# Mutating a minibinder against a bacterial response regulator

The target was a response regulator from Alphaproteobacteria, possibly one domain of a larger protein: MKVLVLEDDELLASLLAEELSEAGYEVLGPAETVAGAFGIIAQGQMPDLALVDIRLRYGSRGTEFVKEARERFDFPCIFVSAEASEAFLHRHLALGYIGKPYPPAHIVECVAMAEEMIEGRQPERIPEGFHLFA

The starting design was an 88-residue minibinder: SELEKARDEVLEKVKSSEAEYFTVLVVVDANGKIIFEVVEEEDEEVEEEFAVEMEGGQLFLLVRASKEKVIEKVKEGIKLMEEELAKQ

Predicted structure:
Amino acid sequence: MKVLVLEDDELLASLLAEELSEAGYEVLGPAETVAGAFGIIAQGQMPDLALVDIRLRYGSRGTEFVKEARERFDFPCIFVSAEASEAFLHRHLALGYIGKPYPPAHIVECVAMAEEMIEGRQPERIPEGFHLFA
Amino acid sequence: SELEKARDEVLEKVKSSEAEYFTVLVVVDANGKIIFEVVEEEDEEVEEEFAVEMEGGQLFLLVRASKEKVIEKVKEGIKLMEEELAKQ
């Protein structure tokens, strides 16, 4: 499964990529910007799932990526947010959100749950720190 | 009640703030734990939101509006949340 990571904190993005790669997922990016994330897709690398940090540098918002991606593509998104209300405001656009701060190991459980949902199954359990919208 | 305590804390934060627009979230999770968040909006052009819904096994109140409307809708929303919980 291909997972696009949109996260502008280089250290966190690197840790997420390591955790996901070690679990057998293919990581696209990580991208630091909305334009960078769309650039990856434009190069022919279509994700199966996107992990999207809502707040990005220079006033940019990951919600901008998700809104446009939902219009153009079919892959689901999971928000990553320090502010739960921002995720809830856009609750119809994503499977759910992961609250910051979170242990990087939790990301693998969240992606595995999303994979089950993409395959049409009900997840057996919801990982701690993940908040499901659907 | 815990919801009434959360309401009072939210309203105190809103009333004491100089901001004109707010987003307020109050969540009762599947374990009955209550969390809330009050965000001061810097932009005068906020799209209004008022929802009291179940989402993923959690009951939540979401309000985005002007200060006076947020105060009104938080009171209304907490009451609706209490009514929903009492159905159990």
């Amino acid at each position: 499964m291909k997972v696009l990571v949109l996260e502008d904190d280089e250290l966190l993005a690197s840790l997420l990529a390591e955790e996901l790669s070690e679990a057998g997922y293919e990581v696209l990016g990580p991208a630091e910007t909305v334009a960078g994330a769309f650039g990856i897709i434009a190069q022919g690398q279509m994700p199966d799932l996107a992990l999207v940090d809502i707040r990005l540098r220079y006033g940019s918002r990951g919600t901008e990526f998700v809104k446009e991606a939902r219009e153009r593509f079919d892959f689901p998104c999971i928000f990553v947010s320090a502010e739960a209300s921002e995720a809830f405001l856009h609750r119809h656009l994503a499977l759910g959100y992961i609250g910051k701060p979170y242990p990087p190991a939790h990301i693998v459980e969240c992606v595995a749950m999303a994979e089950e949902m993409i395959e049409g199954r009900q997840p057996e359990r919801i990982p701690e720190g993940f908040h499901l919208f659907a | 009640s815990e919801l009434e305590k959360a309401r009072d804390e939210v309203l105190e934060k809103v009333k004491s703030s100089e901001a004109e627009y707010f987003t307020v979230l109050v969540v009762v999770d599947a374990n009955g734990k209550i969390i809330f968040e009050v965000v001061e909006e810097e932009d005068e052009e906020v799209e209004e939101e008022f929802a009291v819904e179940m989402e993923g096994g959690q009951l939540f109140l979401l309000v985005r509006a002007s200060k006076e409307k947020v105060i009104e809708k938080v009171k209304e929303g907490i009451k609706l949340m209490e009514e929903e919980l009492a159905k159990q």

The site centered on a helical stretch of the target that displayed the hydrophobic F88 and L89, the small A84 and S85, and the positively charged R91. Loop residues E83 and F133 and strand residues Y97 and H131 lay nearby. The binder faced this surface with side chains from four β-strands.

Every structure and outcome here was computed, with binding judged from predicted interfaces rather than measured. Each mutant was made from, and compared with, the best design so far, called the reference.

## 1. L62F

L62F, in the binder's fourth strand, was predicted to be severely damaging. The leucine had packed against target F88 and L89, but the mutant could not be placed on the target with confidence. Phenylalanine is also hydrophobic, so its larger, rigid ring may have been the problem.

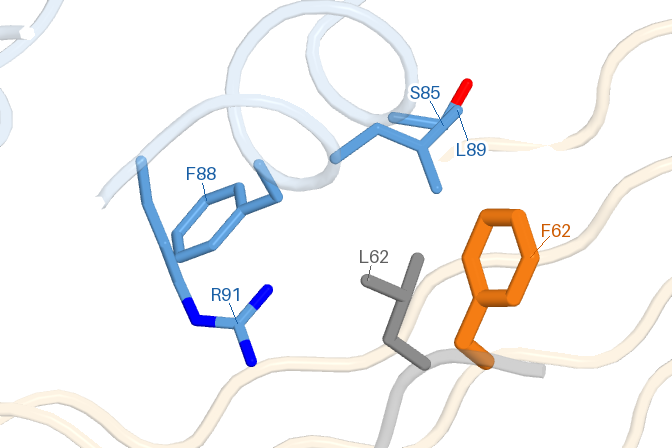
L62F near target S85, F88, L89 and R91, with the old side chain in gray, the new one in orange and target residues in blue. Throughout, dashed lines are the polar contacts of just the one model drawn; the text counts only contacts that most of the models share.

## 2. E55D

E55D, in the third strand, was predicted to be tolerated, with no clear gain. The shorter acid stayed against target F133, and added packing and a backbone hydrogen bond with target A134. Meanwhile, binder V27 lost touch with target F88. The changes may have offset each other, and the starting design remained the reference.

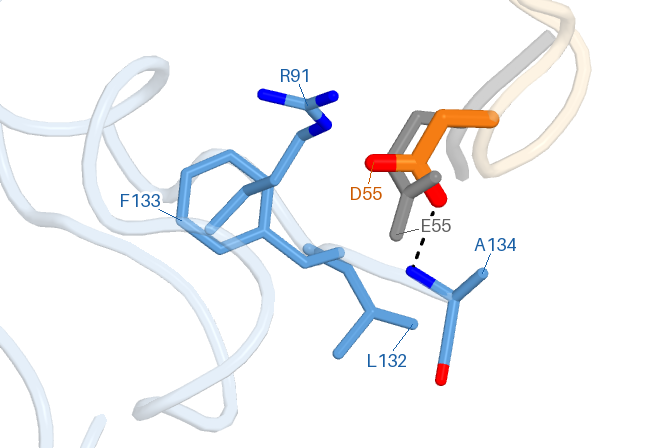
E55D with target R91, L132, F133 and A134.

## 3. L25D

L25D gave a far poorer predicted binder. The first-strand leucine had rested on target A84, S85 and F88, and without it no reliable complex emerged. Aspartate probably removed useful nonpolar surface while putting a charge where it would be costly to bury.

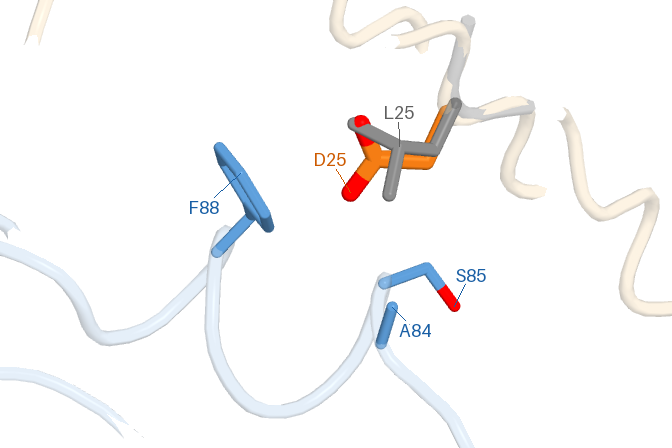
L25D laid onto the earlier design's pose, beside target A84, S85 and F88.

## 4. E53M

The third-strand mutation E53M was predicted to be damaging. Glutamate had formed a salt bridge with target R91, whereas methionine only grazed that arginine. A neutral side chain of similar reach apparently could not make up for the lost charge pairing.

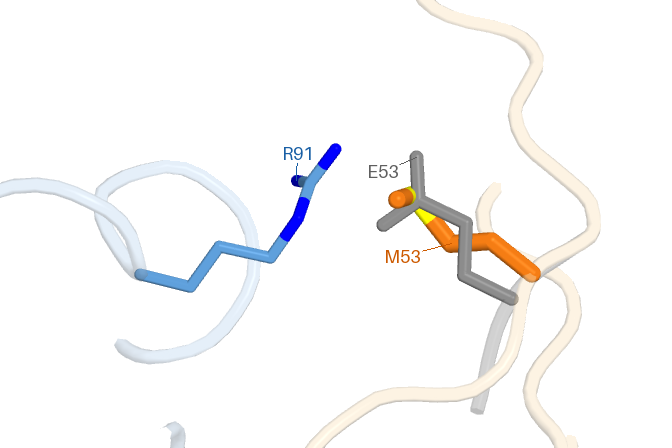
E53M beside target R91.

## 5. R64I

R64I, in the fourth strand, made a poorer predicted binder. Isoleucine packed on target L89 just as arginine had, but the neighbors shifted. Binder E49 lost its contact with target L89 and its salt bridge to target R91, and binder L62 came off target F88. Binder E55 gained packing on that same arginine. R64 may therefore have helped position the side chains around it.

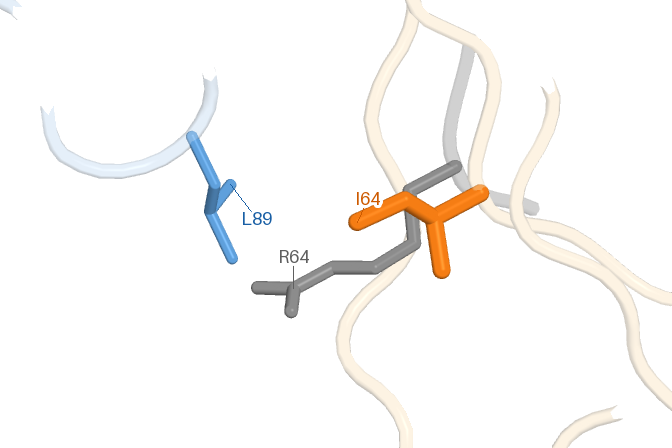
R64I beside target L89.

## 6. L62I

L62I left predicted binding about the same and was not kept. The side chain still touched target L89 but traded target F88 for S85, while binder V39 picked up target E83. Together with L62F, this suggested that the position had room for a leucine-sized side chain, even a differently branched one, but not for an aromatic ring.

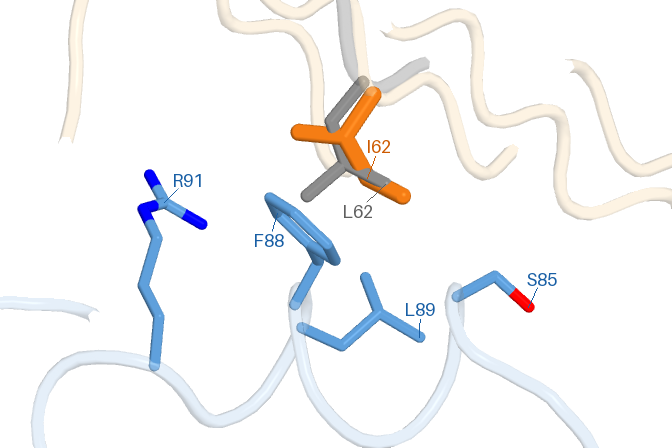
L62I with target S85, F88, L89 and R91.

## 7. F36K

F36K, in the second strand, was predicted to be highly damaging. The phenylalanine had made no consistent contact with the target, yet the mutant had no dependable bound arrangement. The contacts did not explain this, though F36 may have supported the binder's own fold.

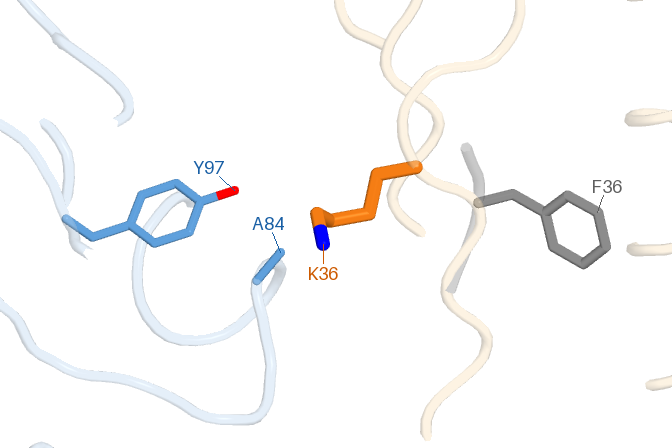
F36K laid onto the earlier design's pose, with target A84 and Y97.

## 8. E55L

E55L was predicted to be advantageous and became the reference. Where glutamate had touched only target F133, leucine reached both F133 and F88. Binder F60 also gained target F133, binder E37 packed on target A84, and binder Q58 formed a hydrogen bond with target H131. In exchange, binder V27, E49 and F60 lost their packing on target F88, L89 and R91, respectively.

A nonpolar side chain plausibly suited the space between aromatic rings better than either acid had.

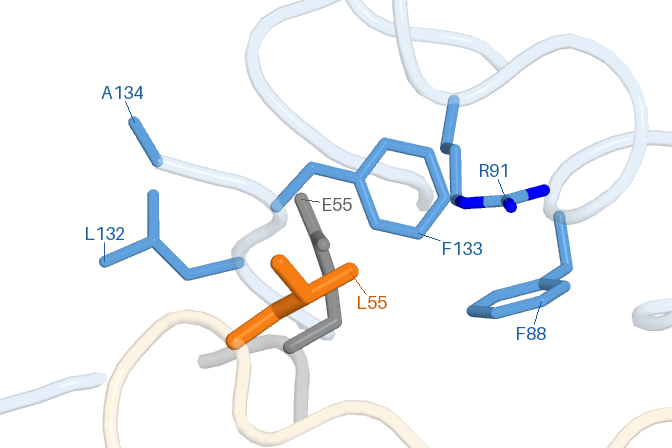
E55L with target F88, R91, L132, F133 and A134.

## 9. L62I on the E55L background

On the new reference, L62I was predicted to be tolerated, without improving on it. Isoleucine again touched target S85 and L89 instead of F88 and L89. Binder V27 and E49 regained their packing, but the contacts that binder E37, Q58 and F60 had gained with E55L disappeared. Binder E41 also came close to the like-charged target E86. The reshuffle brought no net benefit, so leucine stayed.

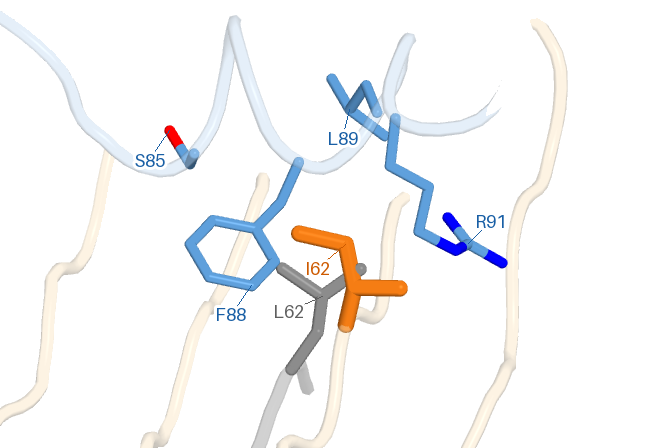
L62I on the E55L background, with target S85, F88, L89 and R91.

## 10. E37W

E37W produced a much poorer predicted binder. This second-strand glutamate had packed on target E83 and A84, and had hydrogen bonded to the backbone of A84 and S85 and to the S85 side chain. Tryptophan kept only the packing on A84.

A carboxylate is well suited to accepting hydrogen bonds from exposed backbone NH groups at the start of a helix. That was probably the role of E37, and an indole ring cannot fill it.

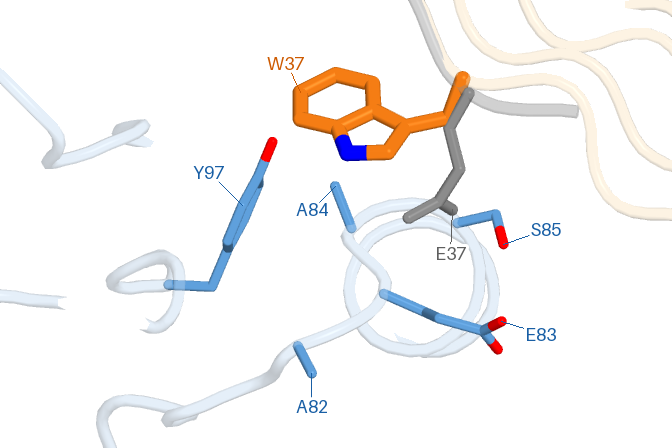
E37W with target A82, E83, A84, S85 and Y97.

## 11. V39Y

V39Y, further along the second strand, was predicted to be damaging. Valine had touched target E83, and tyrosine added packing on target S85 and a hydrogen bond to the backbone of target A84. However, binder E37 lost its hydrogen bonds to target S85, and binder R64 left target L89. The larger residue seemed to gain its contacts at the expense of more valuable ones.

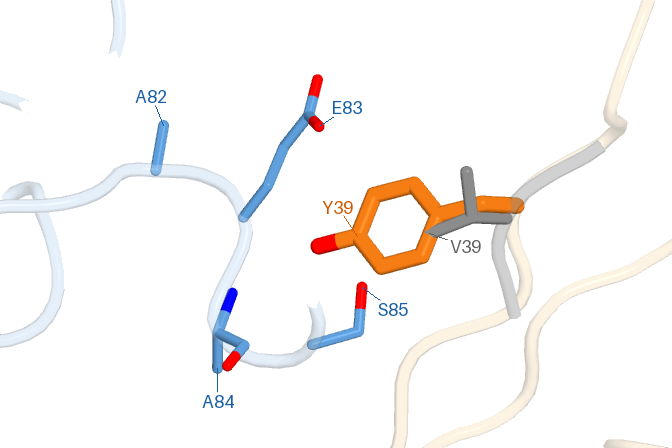
V39Y with target A82, E83, A84 and S85.

## 12. L25M

Predicted binding was essentially unchanged by L25M, which was not carried forward. Methionine covered target A84, S85 and F88 as leucine had, and binder E49 regained target L89. Set against L25D, this suggested that nonpolar character mattered more here than exact shape.

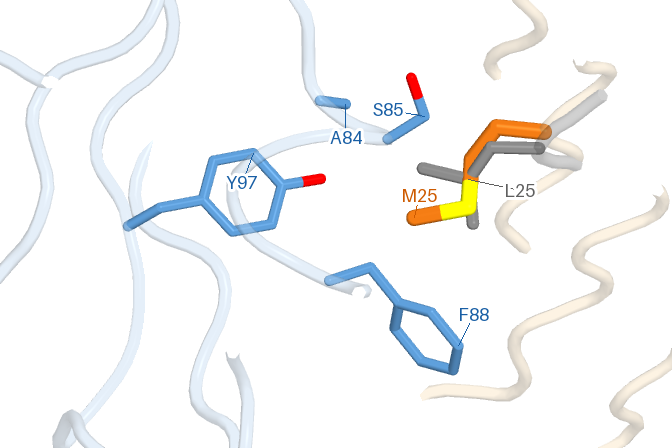
L25M with target A84, S85, F88 and Y97.

## 13. Q58E

Q58E, in the fourth strand, gave a better predicted binder and joined E55L in the reference. Glutamate kept the hydrogen bond to target H131, although the packing on that histidine was lost, as was the contact between binder F60 and target F133. A charged acceptor can make a stronger hydrogen bond than a neutral amide, which may explain an improvement that came with less packing.

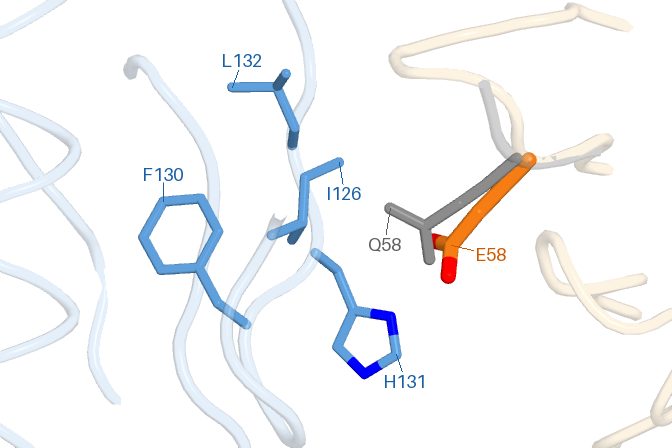
Q58E with target I126, F130, H131 and L132.

## 14. F60Y

F60Y, also in the fourth strand, was predicted to be advantageous and was added to the reference. Tyrosine packed on target F88 as phenylalanine had, and binder L55 gained a contact with target R91. The new hydroxyl showed no hydrogen bond to the target, so the contacts left the cause uncertain. A small adjustment in neighboring packing was one possibility.

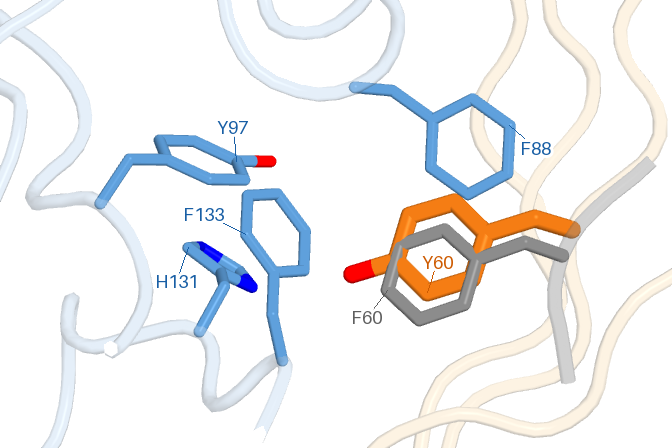
F60Y with target F88, Y97, H131 and F133.

## 15. E37K

E37K was a far poorer predicted binder. The glutamate's hydrogen bonds to target A84 and S85 gave way to a model with no trustworthy binding mode. Lysine cannot accept those bonds, and its positive charge is a poor match for the start of a helix. As with E37W, loss of the carboxylate was the likely cause.

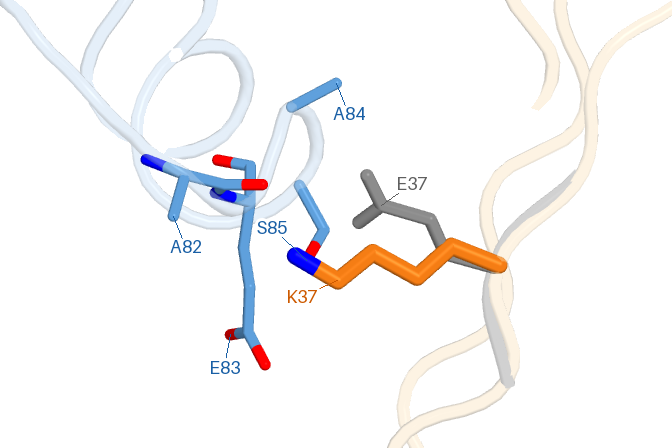
E37K laid onto the earlier design's pose, with target A82, E83, A84 and S85.

## 16. E58Y

E58Y was predicted to be strongly damaging, and the reference stood. Glutamate had hydrogen bonded to target H131, while the tyrosine mutant found no convincing position on the target. Since both glutamine and glutamate had made that bond, the ring was probably too bulky or held its hydroxyl in the wrong place.

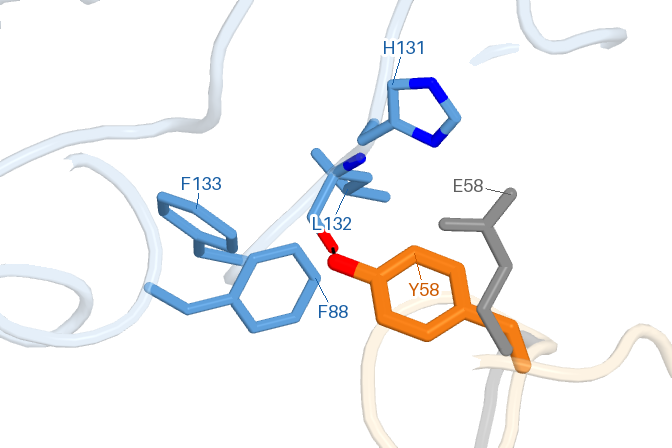
E58Y with target F88, H131, L132 and F133.

## What this target wants

The best design was E55L + Q58E + F60Y, a far better predicted binder than the start, with a confidently modelled interface: SELEKARDEVLEKVKSSEAEYFTVLVVVDANGKIIFEVVEEEDEEVEEEFAVEMLGGELYLLVRASKEKVIEKVKEGIKLMEEELAKQ

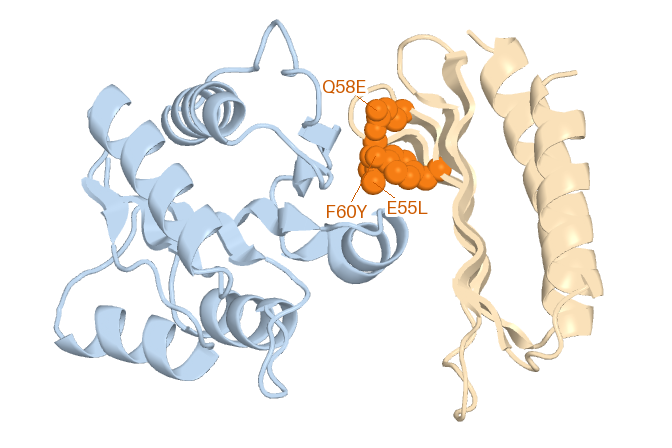
The final complex, with the target in pale blue, the binder in pale orange and side chains that differ from the start as orange spheres.

The predictions favored a hydrophobic center around target F88, built from binder L25, L55, Y60 and L62. Position 25 accepted leucine or methionine, and position 62 leucine or isoleucine. At position 55, leucine reached across to target F133 and fared better than either acid. At position 60, tyrosine was preferred to phenylalanine.

Around that center, they favored well-placed glutamates on the binder: E37 against the backbone of target A84 and S85, E53 alongside E49 to pair with target R91, and E58 to hydrogen bond with target H131. Binder R64, against target L89, was worth keeping too, as was F36 despite its lack of steady target contact.

The predictions argued against a negative charge at binder position 25, lysine at 36, giving up the carboxylate at 37 or 53, and placing an aromatic ring at 37, 39, 58 or 62. Added bulk was no advantage in itself, and the favored side chains were those that matched the local chemistry while leaving the hydrogen bonds and salt bridges in place.